# Side-chain requirements for a minibinder against a Frankia nuclear transport factor 2 family protein

A site that combines nonpolar strands with a charged border poses two problems: a binder must cover the hydrophobic surface without crowding it, and must accommodate the polar groups alongside. The target here, a nuclear transport factor 2 family protein from an unclassified Frankia, presented such a site.

Target sequence, possibly one domain of the protein: MTIVRTFEDVRDRVNISDTLCRYCSTVDQKDFVGLRAVFAEDARMRFCLGGTWNEWVEGADAIVAWIDKMTADRGFQHHLLSVYHVDIEGDQASTLAYLTSHQVAADDPDQVMQMSSRYRNRLRRDGEGWLITQIELEVGWIEIRAFDQSQAIG

The starting design was a 69-residue minibinder with a long N-terminal loop and three helices.

Starting sequence: RRRRRFFLFFRRGDDDDDDDVEIFEALLKIAVKAASDPDDFFELLAELGGDGDLAEAAKDVYEVLSSIF

Folding the sequences together gives this model.
């Protein structure tokens, strides 16, 4: 593990984390213009459930359309991401991040879905920032909890 | 009482002989492979939809997959 000691190393680490956090916040807010902006044009994404991977979704526009359709019936969403490892080699980076998310379906507000997962990402430098070129999302678990709306505040 | 469901997905290789669990897991594997194309995914769920236990399993699969994003 390399100790981060230069301004450039700190800047890159911060900007990589910013891109990953913007992935989360733009998904949460259904800001698909903002979501598109975190991906390189040639980005690809897939996920794993129980040892089964889907086929790569290829291209930034395809990824955004994919997420849009898969989350269309979600109401409030909260993706909480923590970056554990950042490995930078020139203009490329790899990250390991852990993500915990909570979602409420718009048509079933009495349930909360919680996911815990690991994100293994690749990024490419783009000017002073970084763009995601690959996401591999490994789902650890999902819990669906009943939520009594009569006791909710707000 | 309240329904609470927990799905453990990492590194599972074993299958139990519980018929309800096997049906859900088999459907989930098919749906994961179809999930790369949302039209194929929704078409699959529509073919399995209707009344009864299979329709409920398809809804649970949809909620699980939608929770990923």
């Amino acid at each position: 593990m390399t100790i981060v000691r230069t301004f450039e190393d700190v800047r890159d680490r911060v900007n990589i984390s910013d891109t990953l956090c913007r992935y989360c916040s733009t998904v949460d807010q259904k800001d698909f213009v903002g979501l598109r902006a975190v991906f390189a044009e040639d980005a690809r994404m897939r996920f794993c459930l129980g040892g089964t991977w889907n086929e790569w979704v290829e291209g930034a526009d395809a990824i955004v359309a994919w997420i849009d359709k898969m989350t269309a019936d979600r109401g409030f969403q909260h993706h909480l991401l923590s970056v554990y490892h950042v490995d930078i080699e020139g203009d490329q980076a790899s990250t390991l991040a852990y993500l915990t998310s909570h979602q409420v379906a718009a048509d079933d507000p009495d349930q909360v879905m919680q996911m815990s997962s690991r994100y293994r990402n690749r990024l490419r430098r783009d000017g002073e920032g970084w763009l995601i070129t690959q996401i591999e999302l490994e789902v650890g678990w999902i819990e669906i909890r009943a939520f009594d709306q009569s006791q909710a505040i707000g | 009482r309240r329904r609470r469901r927990f799905f453990l997905f990492f590194r599972r290789g074993d299958d139990d002989d519980d018929d309800d669990v096997e049906i859900f897991e088999a459907l989930l594997k098919i749906a994961v492979k179809a999930a790369s194309d949302p039209d194929d995914f929704f078409e699959l769920l529509a073919e399995l939809g209707g009344d009864g236990d299979l329709a409920e399993a398809a809804k649970d699969v949809y909620e699980v997959l939608s929770s990923i994003f």

All structures and binding outcomes were computational predictions, and none was measured experimentally. Each trial applied a set of replacements to the working design, the best design up to that point, and was judged against it. Replaced residues always belonged to the binder.

## The hydrophobic strands and their edge

In trial 1, changing valine 32 to tryptophan, lysine 33 to leucine and valine 64 to tryptophan was predicted to weaken binding greatly. In helix 1, Val32 had rested against target Phe47, Leu49, Thr52 and Asn54, and Lys33 against target Thr52. Val64, in helix 3, had met target Leu49 and Ile142. The variant could not be placed reliably, perhaps because two large indole rings crowded the surface around Leu49.

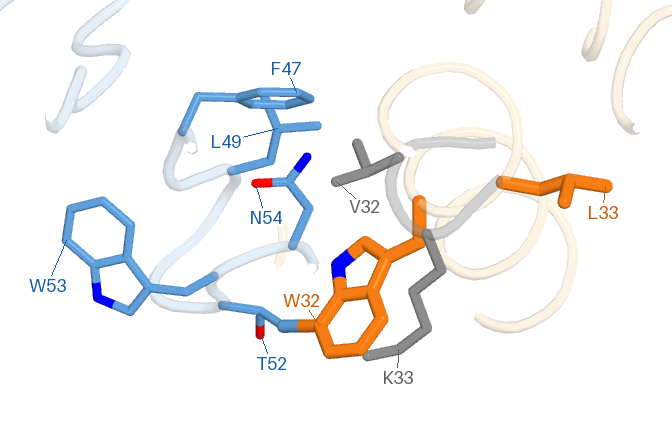
Valine 32 to tryptophan and lysine 33 to leucine, with old side chains gray, new ones orange, and target residues including Phe47, Leu49 and Thr52 blue. Only one of the repeated predictions is pictured each time, with dashes for its possible hydrogen bonds; the description keeps to bonds found in a majority of the models.

For the trial 2 variant, arginine 4 to glutamate with phenylalanine 9 to methionine, predicted binding strength stayed about the same. In the N-terminal loop, Arg4 lost its salt bridge to target Glu143. Phe9 had covered target Leu49, Gly50, Val139, Trp141 and Ile142 and made a backbone hydrogen bond to Gly140, whereas methionine only grazed target Ile142 and Ile144. These loop contacts apparently contributed little. Neither replacement was kept.

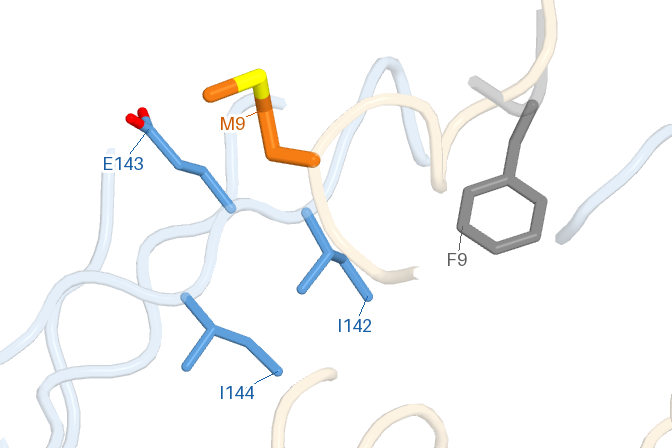
Phenylalanine 9 to methionine near target Ile142, Glu143 and Ile144, with the old binder laid onto the new pose.

The trial 3 binder, with phenylalanine 9 to glutamate and isoleucine 68 to valine, roughly matched the working design in predicted binding. Glu9 retained none of the phenylalanine's contacts. In helix 3, Val68, one carbon smaller than isoleucine, still met target Phe47, Leu137 and Val139 but no longer reached Leu49 or Met115. The smaller footprint seemed sufficient, though the working design stayed unchanged.

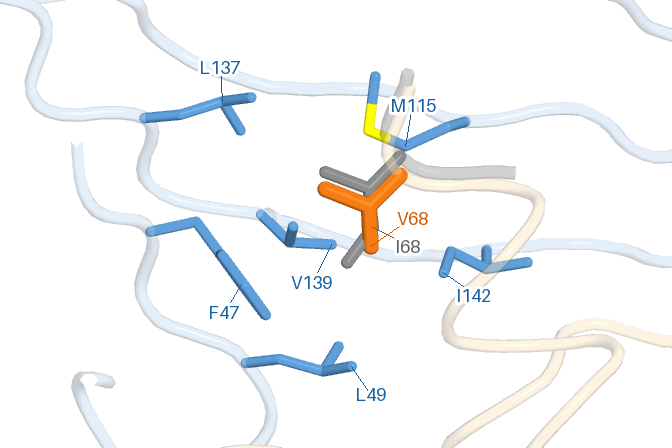
Isoleucine 68 to valine among target Phe47, Leu49, Met115, Leu137 and Val139.

## The polar border and adjoining nonpolar surface

Trial 4 changed aspartate 18 to threonine and glutamate 63 to arginine, and the prediction was, in a word, better. Position 18, in helix 1, had no stable target contact in either form. In helix 3, Glu63 had only brushed target Arg74 and Ile144, whereas the long, positive Arg63 formed a salt bridge with target Asp108. Binder Ser66 and Ser67 also gained backbone hydrogen bonds to target Arg74 and Gln103, respectively. The new charge pair was the likelier cause, and both replacements were carried forward.

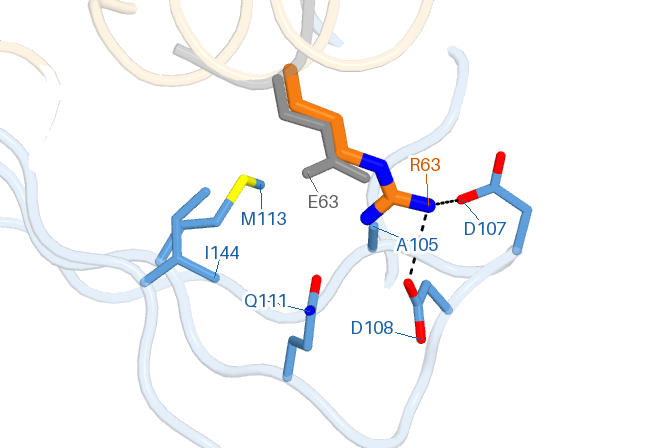
Glutamate 63 to arginine near target Asp107, Asp108, Gln111 and Met113.

The computed reading of trial 5, arginine 4 to leucine with proline 38 to asparagine, was a probable loss of affinity. Leu4 lay against target Gly50, where arginine had only skimmed target Ile144 and Arg145. In helix 2, the Pro38 ring had leaned on target Trp66 and Lys69, but asparagine held neither, and binder Phe41 lost target Met70. Looser packing along this target helix plausibly explained the decline.

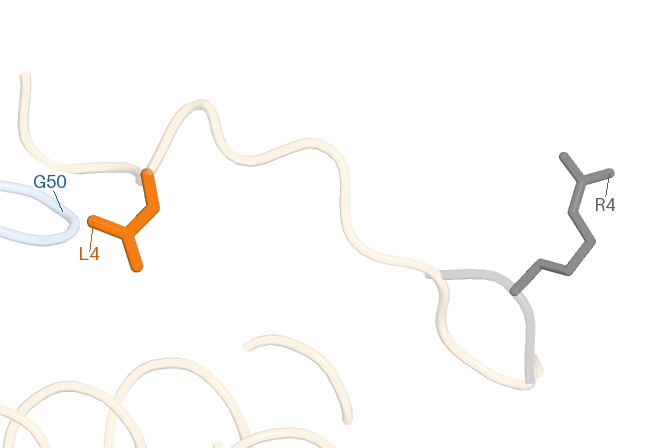
Arginine 4 to leucine beside target Gly50, with the old binder laid onto the new pose.

In trial 6, changing lysine 33 to arginine and isoleucine 68 to valine was predicted to leave binding essentially unchanged. Arg33 preserved both the positive charge and the contact with target Thr52. Val68 again gave up target Leu49 while keeping Phe47, Leu137 and Val139. Both conservative replacements appeared tolerated, but neither was adopted from this trial.

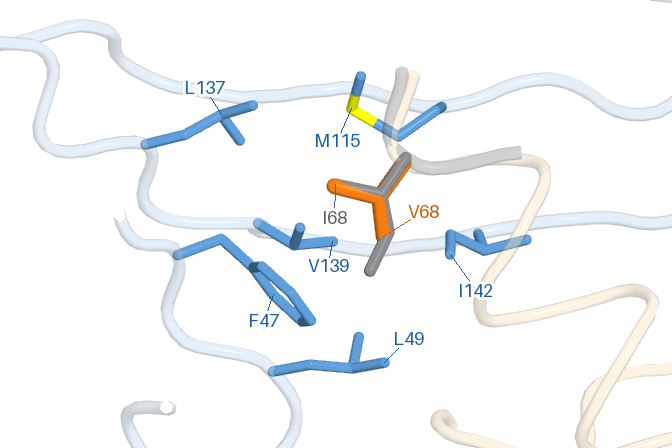
Isoleucine 68 to valine with target Phe47, Leu49, Leu137 and Val139.

For the trial 7 variant, combining alanine 35 to valine, serine 36 to leucine and arginine 63 to tyrosine, predicted binding strength fell sharply. Ala35, ending helix 1, had fitted against target Phe47 and Trp66. The adjacent loop residue Ser36 had hydrogen-bonded to target Asn54 and the backbone of Glu55. Leucine lacks serine's hydroxyl, and tyrosine cannot replace the salt bridge to target Asp108, but no dependable complex emerged to show which change mattered.

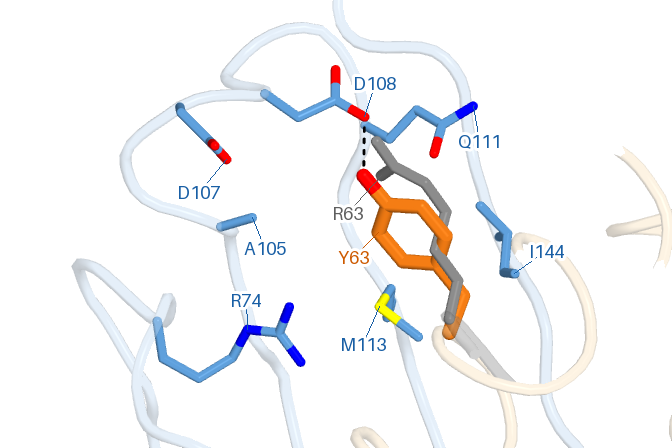
Arginine 63 to tyrosine near target Arg74, Asp108 and Gln111.

## The surface around helix 3

The trial 8 binder, with valine 64 to phenylalanine, isoleucine 68 to phenylalanine and phenylalanine 69 to valine, fell far short of the working design in predicted binding. Val64 and Ile68 had faced the target's nonpolar surface around Leu49. The terminal Phe69 had nestled among target Met45, Phe47, Trp66, Ile67 and Met70. The variant's placement was uncertain. Moving aromatic bulk may have overfilled one space while emptying another.

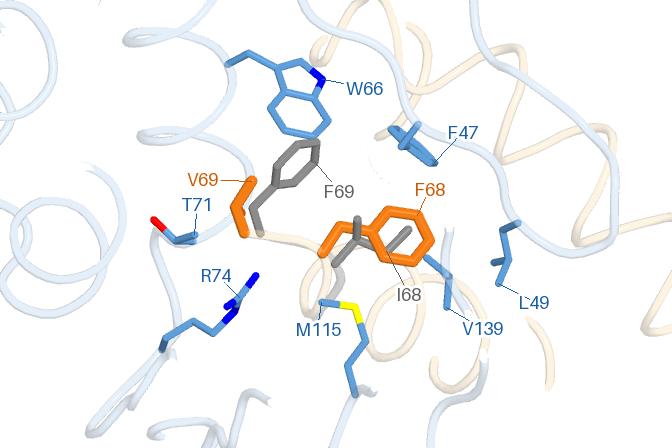
Phenylalanine 69 to valine and isoleucine 68 to phenylalanine among target Phe47, Trp66, Met115 and Val139.

Trial 9 combined arginine 63 to glutamate, leucine 65 to phenylalanine and isoleucine 68 to valine, and predicted binding was, in short, worse. Glu63 forfeited the salt bridge to target Asp108. Phe65 added target Leu49 to the Phe47 contact made by leucine, while Val68 lost target Phe47. Since valine had twice been tolerated, the charge reversal or the larger ring was the more likely cause.

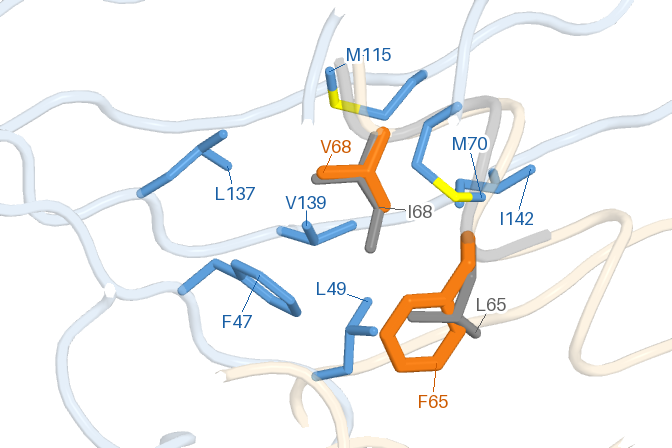
Isoleucine 68 to valine and leucine 65 to phenylalanine near target Phe47, Leu49, Leu137 and Val139.

For trial 10, with leucine 8 to glutamate, arginine 63 to glutamate and leucine 65 to phenylalanine, the prediction pointed to a loss of affinity. Glu8 dropped the leucine's faint contacts with target Gly140 and Trp141, and Phe65 again met target Phe47 and Leu49. Glu63 traded the bridge to target Asp108 for one to target Arg74, but sat close to the target's negative Asp73. Repulsion may have offset the new pair, although Phe65 remained a possible contributor.

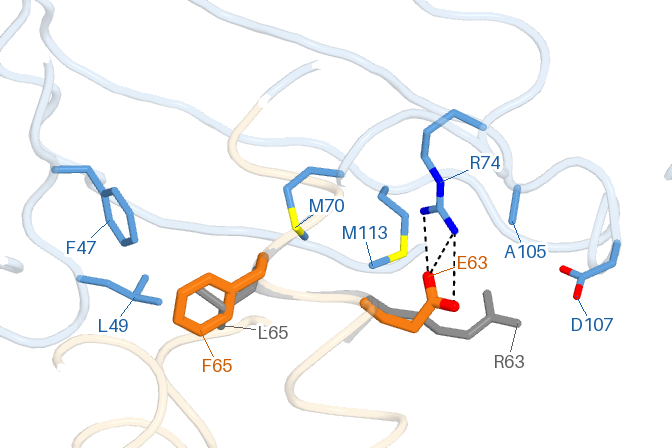
Arginine 63 to glutamate and leucine 65 to phenylalanine with target Phe47, Leu49 and Arg74.

In trial 11, changing arginine 11 to glycine, serine 67 to threonine and isoleucine 68 to valine was predicted to strengthen binding. Loop position 11 had no lasting target contact before or after. Thr67 kept serine's backbone hydrogen bond to target Gln103 and its contact with Met113, and also reached target Ile142. Val68 met target Phe47, Leu137 and Val139 but released Leu49. Threonine's extra methyl group may have improved the fit, though its effect was not isolated. All three replacements entered the working design.

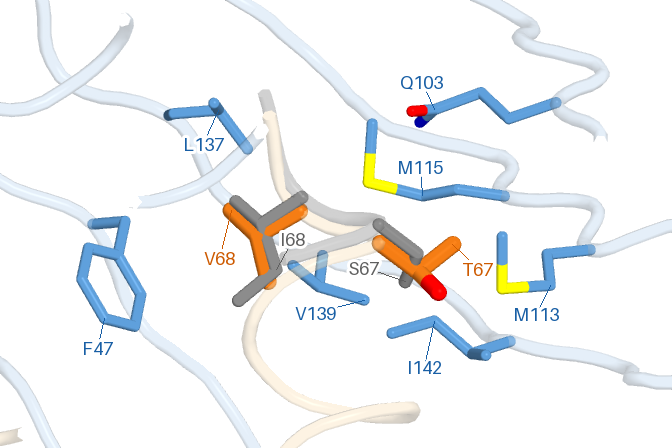
Isoleucine 68 to valine and serine 67 to threonine among target Phe47, Gln103, Met113 and Ile142.

## The target helix, its neighbouring loop and the facing strands

For the trial 12 variant, phenylalanine 10 to glutamine with proline 38 to serine, predicted binding strength declined. Neither residue at loop position 10 engaged the target consistently. Ser38 kept the proline's contact with target Lys69 but lost Trp66. As with asparagine in trial 5, a polar side chain seemed a poor substitute for a nonpolar ring against that indole.

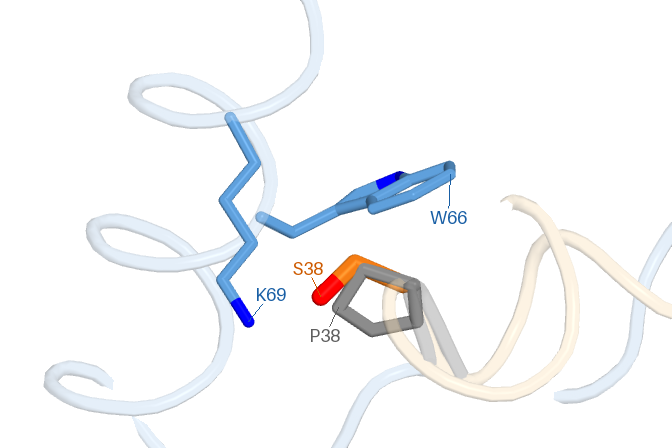
Proline 38 to serine beside target Trp66 and Lys69.

The trial 13 binder, with leucine 28 to phenylalanine and serine 36 to lysine, was predicted to underperform the working design by a wide margin. Position 28, in helix 1, contacted target Leu49 in both forms. Lys36 still lay against target Glu55 but lost serine's hydrogen bonds, and binder Phe41 and Phe42 parted from target Met70. Lysine was probably too long to reproduce the hydroxyl's short-range bonding.

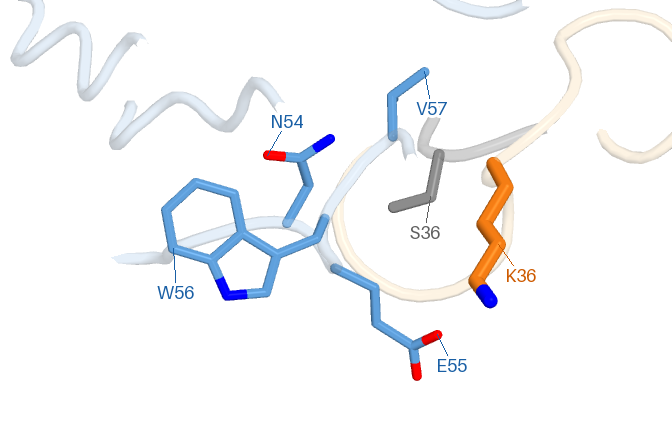
Serine 36 to lysine beside target Asn54, Glu55, Trp56 and Val57.

Trial 14 changed alanine 35 to isoleucine and aspartate 39 to glutamine, and the prediction was, put simply, far worse. Ile35 spread from target Phe47 onto Asn54 and Trp66 but lost alanine's backbone hydrogen bond to Trp66, and binder Ser36 lost its bond to target Asn54. In helix 2, neutral Gln39 reduced a salt bridge with target Lys69 to a hydrogen bond. Extra packing apparently did not repay the lost polar interactions.

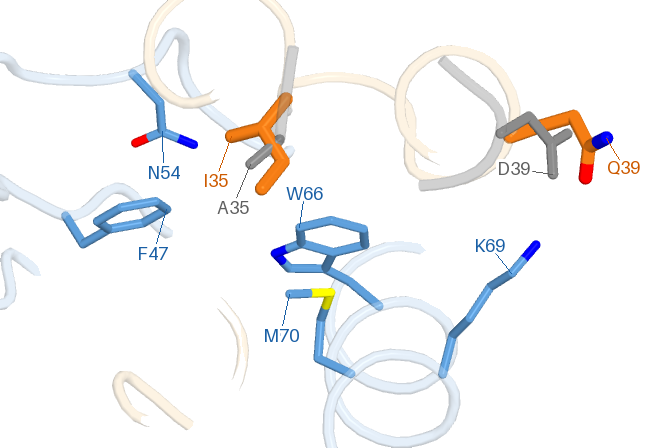
Alanine 35 to isoleucine and aspartate 39 to glutamine with target Phe47, Asn54, Trp66 and Lys69.

The computed reading of trial 15, with arginine 5 to aspartate, phenylalanine 7 to glutamine and serine 36 to lysine, was a large loss of affinity. Where Arg5 had only grazed target Ile144, Asp5 met target Arg145 and bonded to the backbone of Ala146. Gln7 preserved the contact with target Glu143. Lys36 again lacked the hydrogen bonds to target Asn54 and Glu55, making the replacement shared with trial 13 the leading suspect.

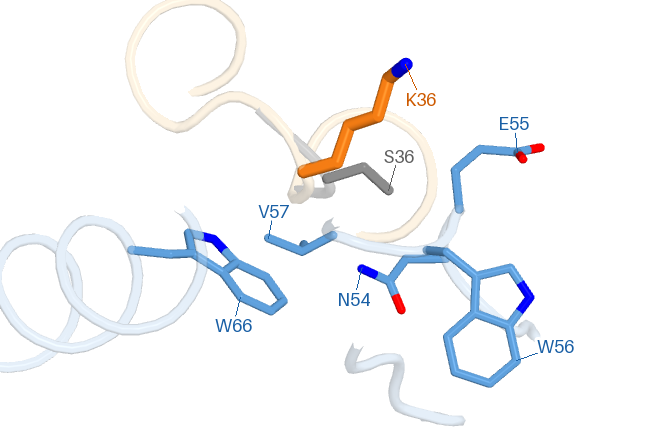
Serine 36 to lysine near target Asn54, Glu55, Val57 and Trp66.

In trial 16, changing leucine 8 to isoleucine and valine 68 to leucine was predicted to weaken binding severely. Leu8 had lain against target Trp141, pairing its backbone with that of target Ile142, and Val68 had fitted target Phe47, Leu137 and Val139. No reliable arrangement was found, so contacts could not explain the result. Both replacements preserved hydrophobicity but moved a branch point, suggesting that shape mattered at one or both positions.

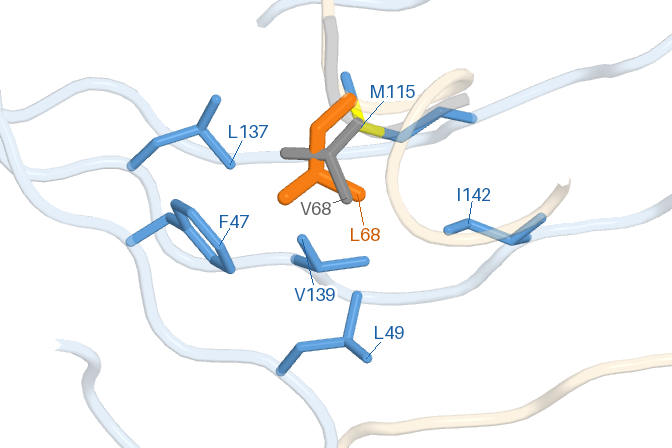
Valine 68 to leucine among target Phe47, Met115, Leu137 and Val139.

For the trial 17 variant, combining serine 36 to lysine, proline 38 to alanine and tyrosine 62 to lysine, modelled binding strength dropped steeply. The binder shifted on the target. Lys36 rested on target Val57 without serine's hydrogen bonds, and Ala38 lost target Trp66 and Lys69. In helix 3, Tyr62 had both touched and hydrogen-bonded to target Asp73, whereas lysine, despite its complementary charge, found no stable partner. Losing these anchors together probably allowed the shift.

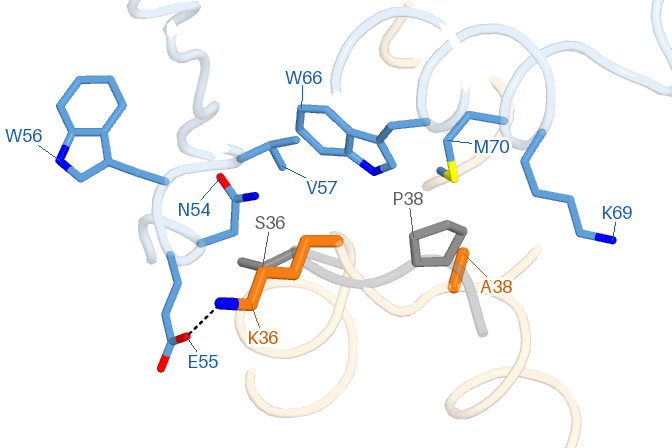
Serine 36 to lysine and proline 38 to alanine near target Asn54, Val57, Trp66 and Lys69.

## The strand edge and periphery

The trial 18 binder, with phenylalanine 7 to valine and arginine 63 to lysine, was predicted to bind about as well as the working design. Val7 lost the contact with target Glu143. Lys63 kept arginine's salt bridge to target Asp108 and hydrogen bond to Gln111, and added packing against target Met113 and Ile144. Either long, positive side chain therefore seemed suitable, but the variant was not retained.

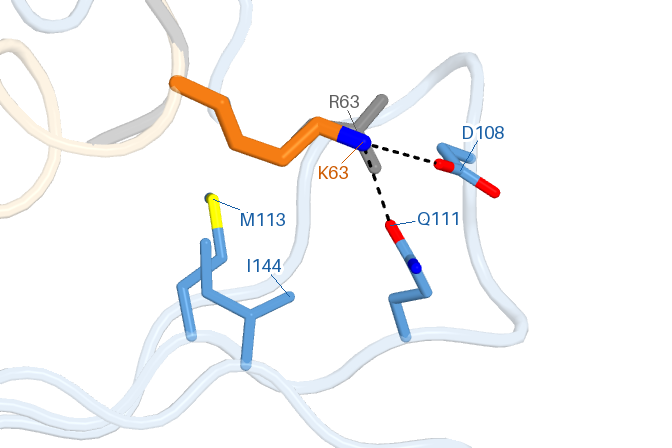
Arginine 63 to lysine with target Asp108, Gln111, Met113 and Ile144.

Trial 19 changed phenylalanine 10 to glutamine and glycine 52 to proline, and the prediction was, in a word, better. Neither loop position held a target contact before or after. Elsewhere, binder Leu65 gained target Leu49 and binder Lys29 lost target Thr52, which did not clearly explain the gain. Because Gln10 had also appeared in the unfavorable trial 12, stiffening of the loop by proline was one plausible reason. Both replacements were kept.

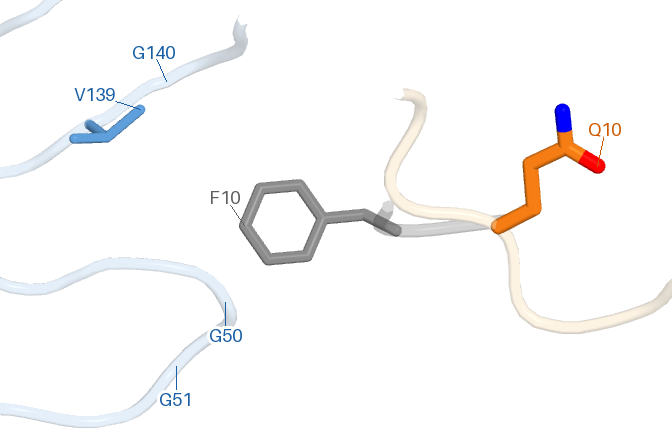
Phenylalanine 10 to glutamine near target Gly50, Gly51, Val139 and Gly140.

## The whole interface

The best design came from trial 19. It had a confidently modelled interface and was predicted to bind far better than the starting design, from which it differed by Gln10, Gly11, Thr18, Pro52, Arg63, Thr67 and Val68.

Final sequence: RRRRRFFLFQGRGDDDDTDDVEIFEALLKIAVKAASDPDDFFELLAELGGDPDLAEAAKDVYRVLSTVF

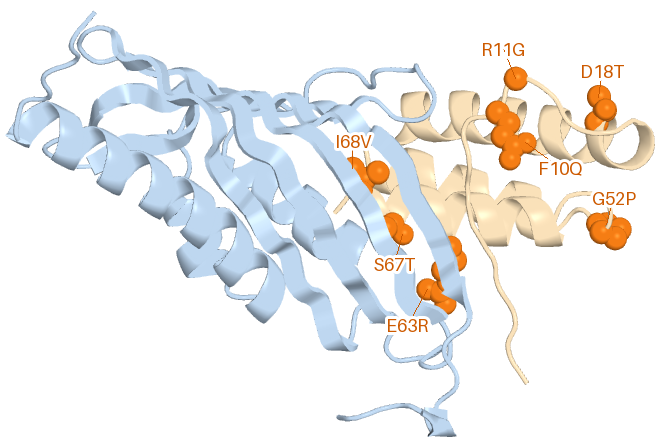
The final complex, with the target pale blue, the binder pale orange and side chains that differ from the start shown as orange spheres.

Because replacements were always tested in groups, the preferences at single positions remained inferences. The predictions favored a closely fitted nonpolar center: binder Leu28, Val32, Val64 and Leu65 over target Phe47, Leu49 and Ile142, valine or isoleucine at binder position 68 against target Leu137 and Val139, and an aromatic binder Phe69 against target Trp66 and Met70. Threonine suited binder position 67, beside target Met113 and Ile142.

Around that center, they favored a small Ala35, a hydrogen-bonding Ser36 and the ring of Pro38 on the binder, facing target Asn54, Glu55 and Trp66. They also favored binder Asp39 opposite target Lys69, binder Tyr62 opposite target Asp73, and arginine or lysine at binder position 63 opposite target Asp108. Several positions in the binder's N-terminal loop were more permissive.

The binder changes to avoid, according to the predictions, were large rings at positions 32, 64, 65 and 68, leucine at 68, added bulk at 35 or 36, loss of proline at 38 and a negative charge at 63. Overall, the predictions favored compact hydrophobic side chains and well-placed polar partners over added size.